Researcher: A lone tryptophan sits among leucines in this mostly helical site on a DUF423 domain-containing protein from Chloroflexota.

The target sequence is: MTIQTLVERAPETEHRWEQAHKWIALGAVFGLSGVATGAAGAHLLESHLAADSLDTLETAVRFQMYHALALLVVGALSGTWGHRSLNLIGWLFTAGILLFSGSLYLLSFTDVGAFGAVAPIGGLAFISGWGSLLIAAFRK

The starting minibinder is: QVQEEVDELERLVDEYADGGEVALILTALLIAQRIYANEAIELAREVEEDGDEDAEAELRFVLSFFNANRARARAVVEARQ

Modelled complex:
């Protein structure tokens, strides 16, 4: 291992771990807030929201938790596999949480139907994120 | 080009800013379209420079979602009119 080789590897390795920390932080933030919201729904909000709103809230929490964990995995893969598609996947999962779960939270609390119209856009972001991961898994 | 279409969607968001549901849907589409467009531009560059078959497959996949969102943006605006 020459000094030249060490220098060339260090910036690339640091960049991959910097990306990994970003996705881990986002996954942790969404995981923390998802658990808190789920707990609030079960214990604090049940008597304050209609049954349909509680169902909507539970769906929002569930999909947020799925993709919070997926972001942690994107983080781990960014530090190891380092495939270029992971950045797209991470942003699609993040946007999916914000648009899908975020809109369903707003729908559950306000009962304004317009928020429900946003959820499919977030759902499509989730689907495209998983699809991009699938493509990356079968290609180099 | 995808950037020009994103720029047009930005103008539509501004135009329909007080449109309630329409404004909300167009804003959500803009958020998603920026992600797809940025990636499509990068993938197109890789296809042109390297002829990378994996990048070409991913580009077609990403554009299918970009095009679906564009169609929805157009439908939402047309229904308002």
């Amino acid at each position: 291992m020459t000094i030249q080789t060490l220098v060339e590897r260090a910036p690339e390795t640091e960049h991959r771990w910097e990306q990994a920390h970003k996705w881990i932080a986002l996954g942790a933030v969404f995981g923390l807030s998802g658990v808190a919201t789920g707990a609030a729904g079960a214990h604090l909000l049940e008597s304050h929201l209609a049954a349909d709103s509680l169902d909507t809230l539970e769906t929002a929490v569930r999909f947020q938790m799925y993709h919070a964990l997926a972001l942690l995995v994107v983080g781990a893969l960014s530090g190891t596999w380092g495939h270029r598609s992971l950045n797209l996947i991470g942003w699609l999962f993040t946007a999916g949480i914000l648009l899908f779960s975020g809109s369903l939270y707003l729908l559950s609390f306000t009962d304004v139907g317009a928020f429900g119209a946003v959820a499919p856009i977030g759902g499509l972001a989730f689907i495209s994120g998983w699809g991009s991961l699938l493509i990356a898994a079968f290609r180099k | 080009q995808v950037q020009e279409e994103v720029d047009e969607l930005e103008r539509l968001v501004d135009e329909y800013a007080d449109g309630g549901e329409v404004a909300l849907i167009l804003t959500a589409l803009l958020i998603a379209q920026r992600i797809y467009a940025n990636e499509a531009i990068e993938l197109a560059r890789e296809v042109e420079e390297d002829g990378d078959e994996d990048a070409e497959a991913e580009l077609r996949f990403v554009l299918s979602f970009f095009n679906a969102n564009r169609a929805r943006a157009r439908a939402v605006v047309e229904a308002r009119q």

What happens with serine in place of the binder's Ala32, which grazes the target's Ile121?

Modeller: Every structure and effect on binding here comes from computation, not measurement. Predicted affinity is lower. Serine also grazes Ile121, while the binder's Ile31 loses the target's Leu99. A hydroxyl probably suits these nonpolar surroundings poorly.

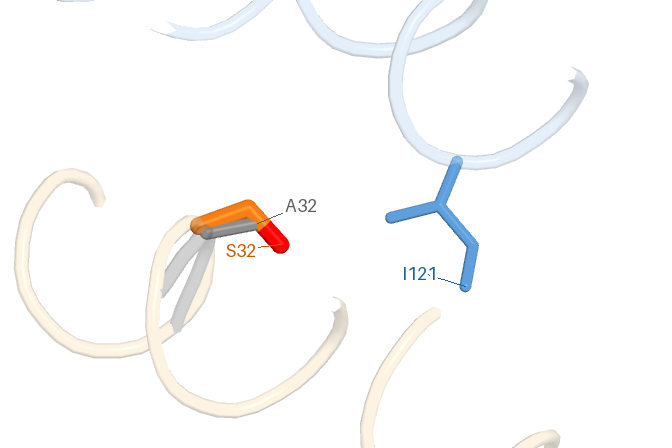
Serine (orange) in place of Ala32 (gray), beside the target's Ile121 (blue). Throughout, dashed lines are the polar contacts of just the one model drawn; the description keeps to bonds found in a majority of the models.

Researcher: Swaps are always in the binder. What about glutamate in place of Asp54, which forms a salt bridge with the target's Arg139?

Modeller: It is predicted to be harmless, but no gain, so it isn't kept. The bridge persists, and an added backbone hydrogen bond to Arg139 apparently contributes little.

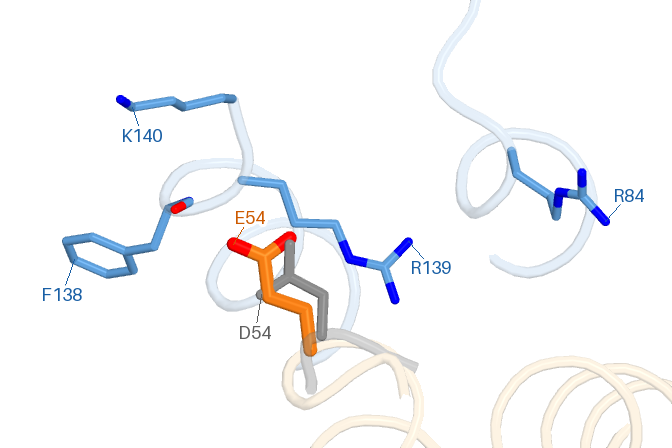
Glutamate in place of Asp54, with the target's Arg84 and Arg139.

Researcher: And asparagine in place of Phe61, which lies against the target's Ser128, Gly131, Ser132 and Ile135?

Modeller: That is expected to reduce affinity sharply. Only the Ile135 contact survives. A short polar group probably cannot cover the surface those small target residues leave open.

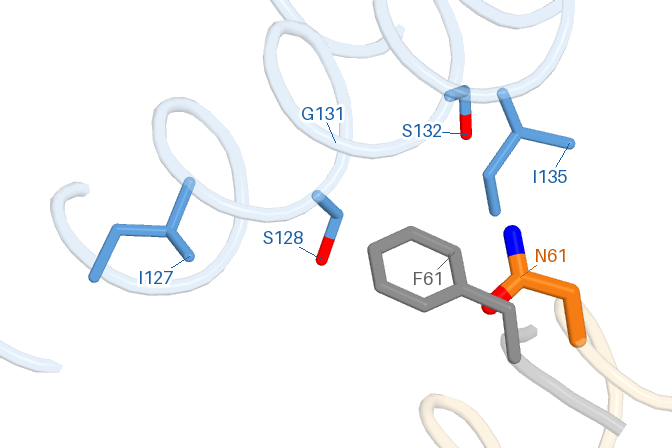
Asparagine in place of Phe61, with the target's Gly131 and Ile135.

Researcher: Tyrosine in place of Glu58, which hydrogen-bonds to the target's Ser85?

Modeller: It is computed to be very unfavorable. Tyrosine meets the target's Ser132 and Ile135, hydrogen-bonding to the serine, but the binder's Asp52 and Asp54 lose their salt bridges to Arg84 and Arg139. Disturbing that charged network may outweigh the new contacts.

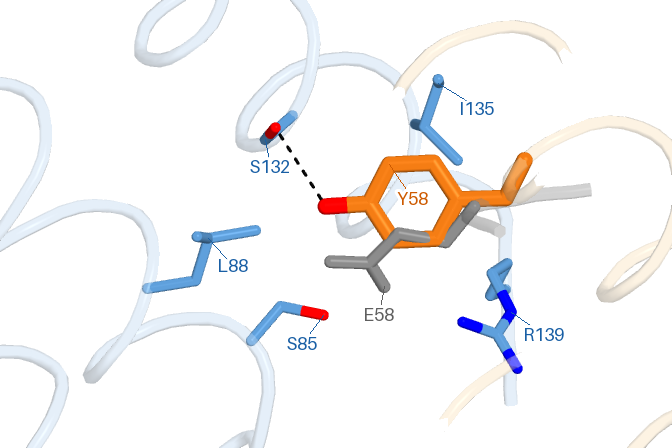
Tyrosine in place of Glu58, with the target's Ser85, Ser132 and Ile135.

Researcher: How about arginine in place of Tyr36, which touches the target's Leu92 and hydrogen-bonds to its Ser128?

Modeller: Predicted affinity is far lower, and the binder cannot be placed reliably. Burying a charge beside leucine is a plausible cost.

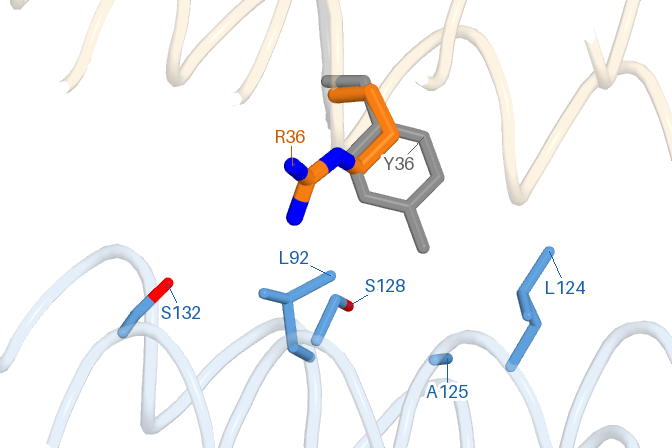
Arginine in place of Tyr36, overlaid on the earlier pose, with the target's Leu92 and Ser128.

Researcher: Glycine in place of Ala28, which rests on the target's Val118?

Modeller: Predicted affinity is about unchanged, and alanine stays. Glycine only brushes the target's Leu99 and Ile121, so the methyl group seems dispensable.

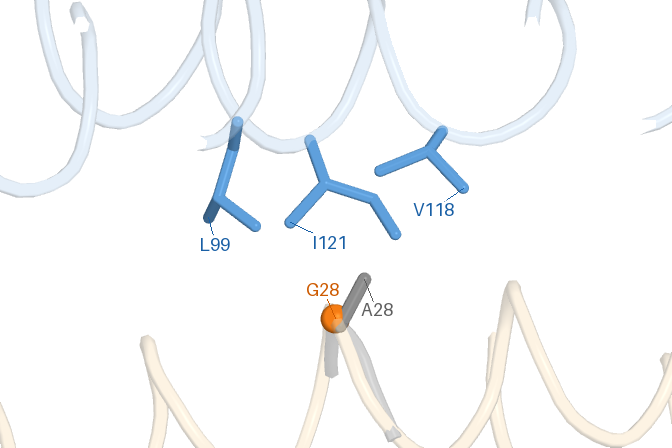
Glycine in place of Ala28, with the target's Leu99, Val118 and Ile121.

Researcher: Alanine in place of Ile31, which leans on the target's Leu99?

Modeller: The swap is computed to be neutral and isn't carried forward. Alanine has no lasting contact with the target, suggesting that this packing adds little.

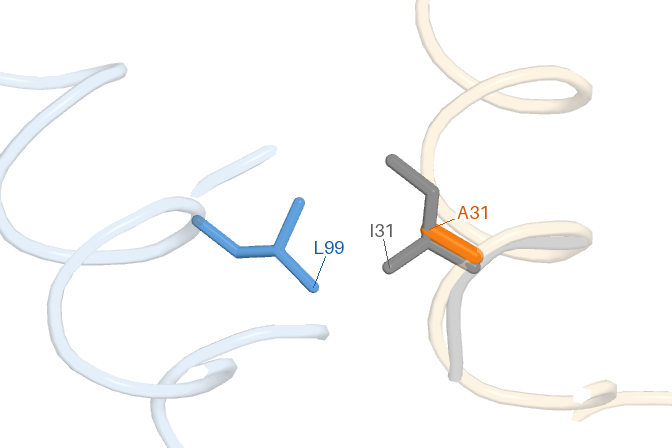
Alanine in place of Ile31, with the target's Leu99.

Researcher: What does lysine in place of Glu58, the partner of the target's Ser85, do?

Modeller: It is predicted to be harmful. Lysine reaches the target's Ile135 and hydrogen-bonds to the Lys140 backbone, but the binder's Asp52 loses its bridge to Arg84. As with tyrosine, removing an acid near the target's arginines may be the problem.

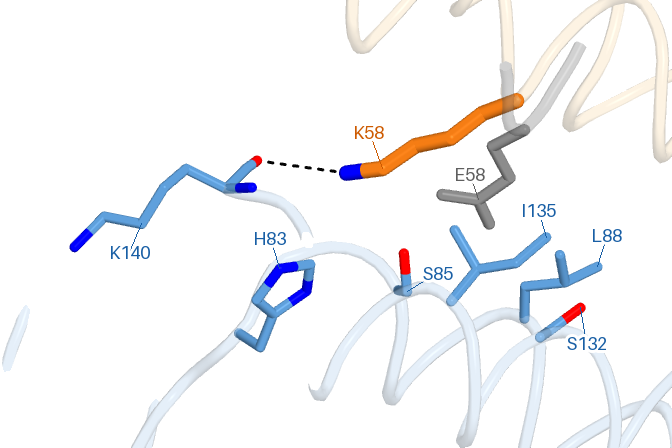
Lysine in place of Glu58, with the target's Ser85, Ile135 and Lys140.

Researcher: Alanine in place of Val62, which only skims the target's Leu88?

Modeller: That is expected to reduce affinity greatly, and no dependable binding arrangement emerges. So faint a contact doesn't explain it; valine might support the binder's own helix packing.

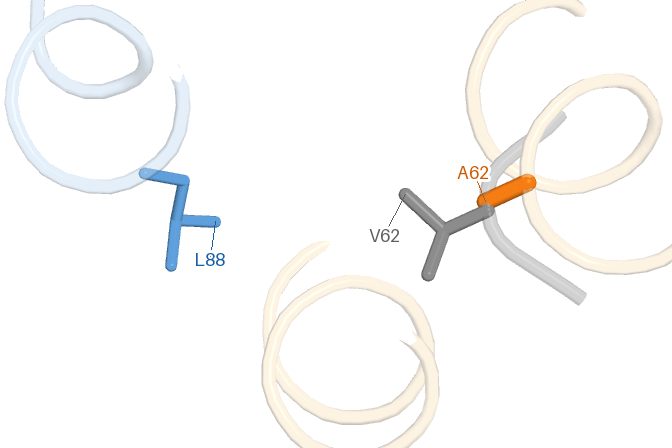
Alanine in place of Val62, with the target's Leu88.

Researcher: Valine in place of Phe61, whose ring spans the target's helix from Ser128 to Ile135?

Modeller: Predicted affinity is much lower. Like asparagine, valine keeps only Ile135. Being nonpolar seems insufficient without enough reach.

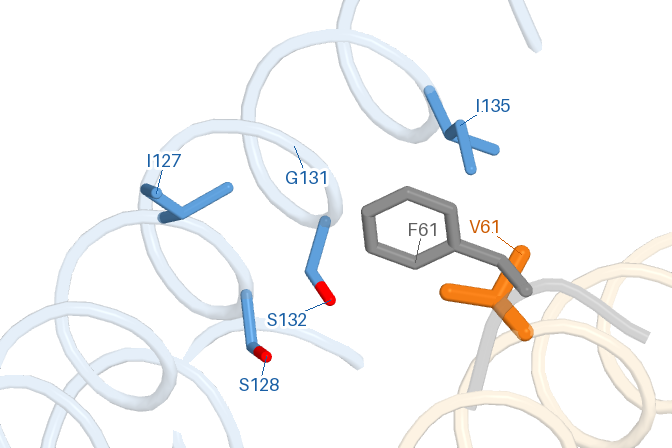
Valine in place of Phe61, with the target's Ser128, Gly131 and Ile135.

Researcher: And tryptophan in place of Ile35, which sits against the target's Trp91 and Leu92?

Modeller: It is predicted to be very harmful, leaving the binder's position uncertain. The double ring is probably too bulky beside the target's own tryptophan.

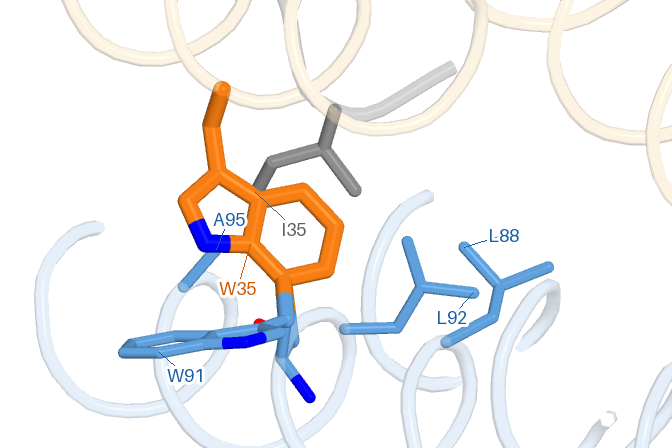
Tryptophan in place of Ile35, with the target's Trp91 and Leu92.

Researcher: Methionine in place of Tyr36, the neighbor of the target's Leu92 and Ser128?

Modeller: This is computed to be strongly unfavorable, with no trustworthy model of the complex. Since an uncharged replacement also fares badly, tyrosine's flat ring, its hydrogen bond or both probably matter.

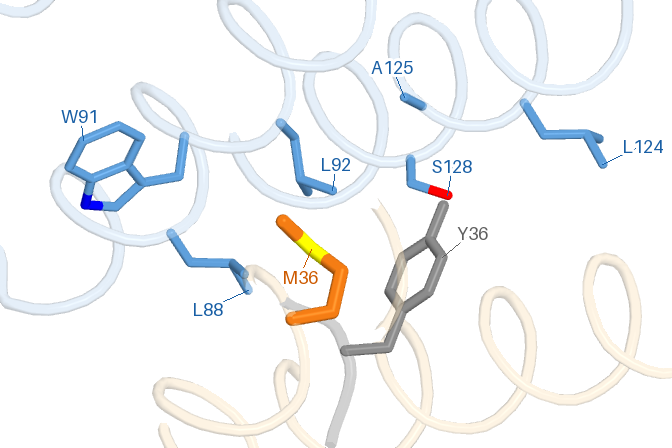
Methionine in place of Tyr36, with the target's Leu92 and Ser128.

Researcher: Alanine in place of Glu21, which presses against the target's Ala114?

Modeller: Predicted affinity is far lower. Alanine hardly reaches Ala114, and the binder's Ile31 comes off the target's Leu99. Those small losses don't fully explain the drop; glutamate's length or charge may help seat the helix.

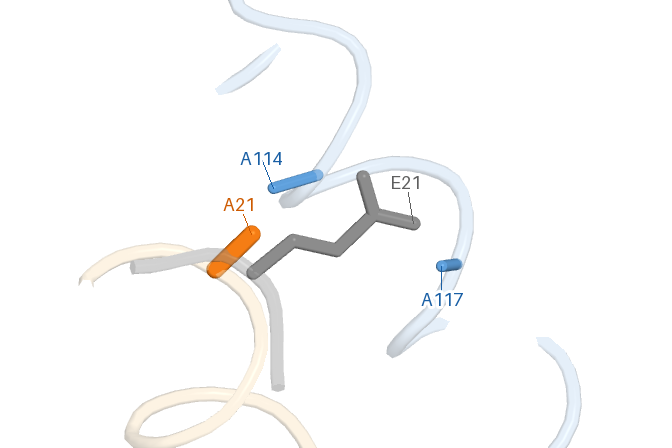
Alanine in place of Glu21, with the target's Ala114 and Ala117.

Researcher: Leucine in place of Ala28, which contacts the target's Val118?

Modeller: It is expected to reduce affinity severely, and no clear docked position results. With glycine tolerated, the helix likely lies too close to the target here for a large side chain.

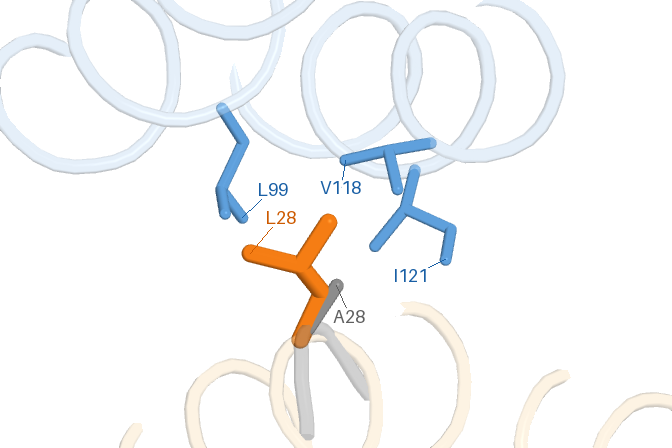
Leucine in place of Ala28, overlaid on the earlier pose, with the target's Leu99, Val118 and Ile121.

Researcher: Isoleucine in place of Ala68, which just brushes the target's Leu124?

Modeller: Predicted affinity is higher, and this design replaces the starting one as the running best. Isoleucine settles against Leu124, probably filling nonpolar space that alanine leaves empty.

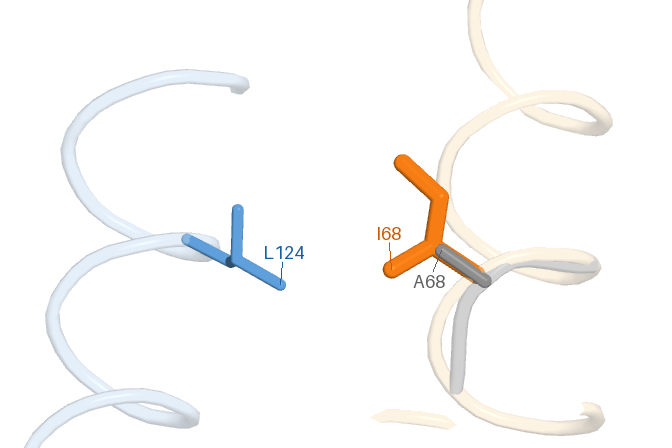
Isoleucine in place of Ala68, with the target's Leu124.

Researcher: On that design, what about glycine in place of Glu39, which lies on the target's Leu88?

Modeller: The swap is computed to be favorable and joins Ile68 in the running best. Glycine scarcely meets Leu88, but the binder's Tyr36 gains a hydrogen bond to the target's Leu124 backbone. The binder's Glu46 gains a salt bridge to Arg139, and its Asp50 takes over from Asp52 at Arg84. Removing an acid from beside a leucine may let the helix settle better.

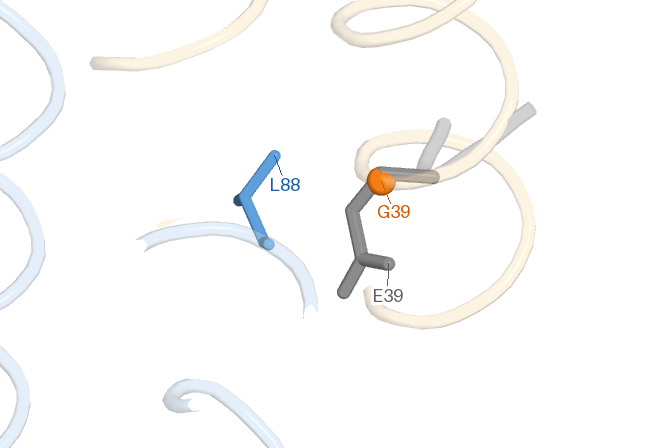
Glycine in place of Glu39, with the target's Leu88.

Researcher: Leucine in place of Phe61, which now covers the target's Ser128, Gly131 and Ile135?

Modeller: It is predicted to be harmless, though no better, so phenylalanine stays. Leucine touches Gly131, Ser132 and Ile135, while the binder's Glu46 loses its bridge to Arg139. Leucine seems to have the reach that valine and asparagine lack, although those swaps are on the starting design.

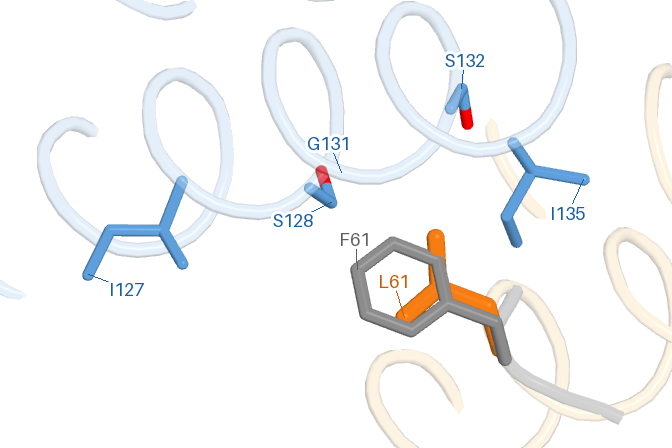
Leucine in place of Phe61, with the target's Gly131, Ser132 and Ile135.

Researcher: And glutamate in place of Asp54, which now touches the target's Arg139 without a salt bridge?

Modeller: Predicted affinity is much the same, and the running best stands. Glutamate contacts the target's Phe138 as well as Arg139, but extra length seems to matter little at this edge.

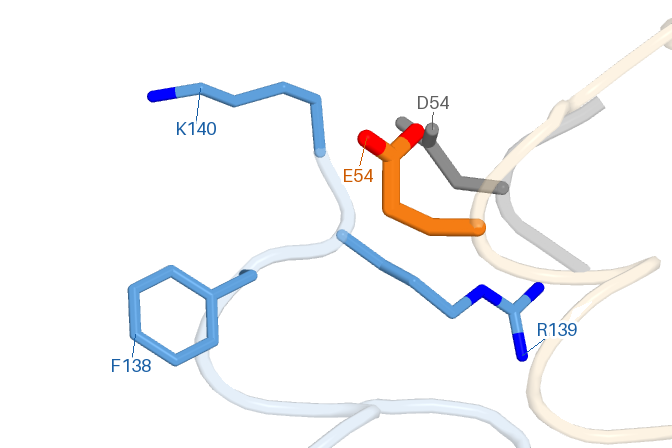
Glutamate in place of Asp54, with the target's Phe138 and Arg139.

Researcher: Which design comes out best overall?

Modeller: The one with isoleucine in place of Ala68 and glycine in place of Glu39. Its predicted affinity is far higher than the starting design's, and its interface is modelled with confidence.

Its sequence is: QVQEEVDELERLVDEYADGGEVALILTALLIAQRIYANGAIELAREVEEDGDEDAEAELRFVLSFFNINRARARAVVEARQ

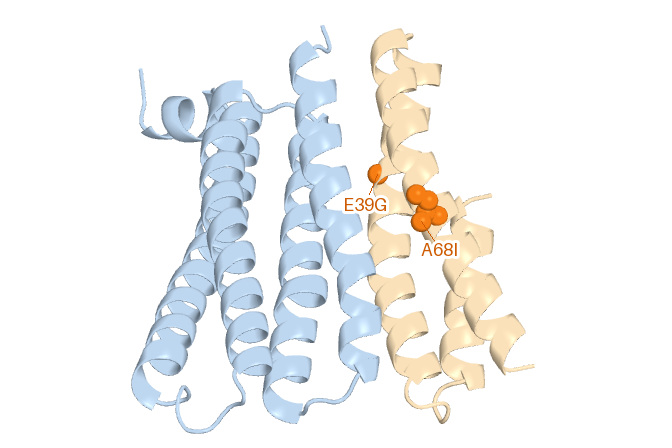
The final complex, with the target pale blue, the binder pale orange and the changed residues as orange spheres.

Researcher: What does this target want from a binder?

Modeller: The predictions favor two helices with closely fitted, largely nonpolar side chains. At the center, the binder's Tyr36 offers a ring and hydrogen bonds, Ile35 fits against the target's Trp91 and Leu92, and position 61 needs the reach of phenylalanine or leucine. They also favor isoleucine at 68 against the target's Leu124, a small residue at 28, and glycine over glutamate at 39. Acids, notably the binder's Glu58, suit the edge bearing the target's Arg84 and Arg139. The binder's Glu21 and Val62 appear worth keeping despite their modest contacts.

The predictions argue against bulk at 28 or 35, serine at 32, arginine or methionine at 36, tyrosine or lysine at 58, and short side chains at 61.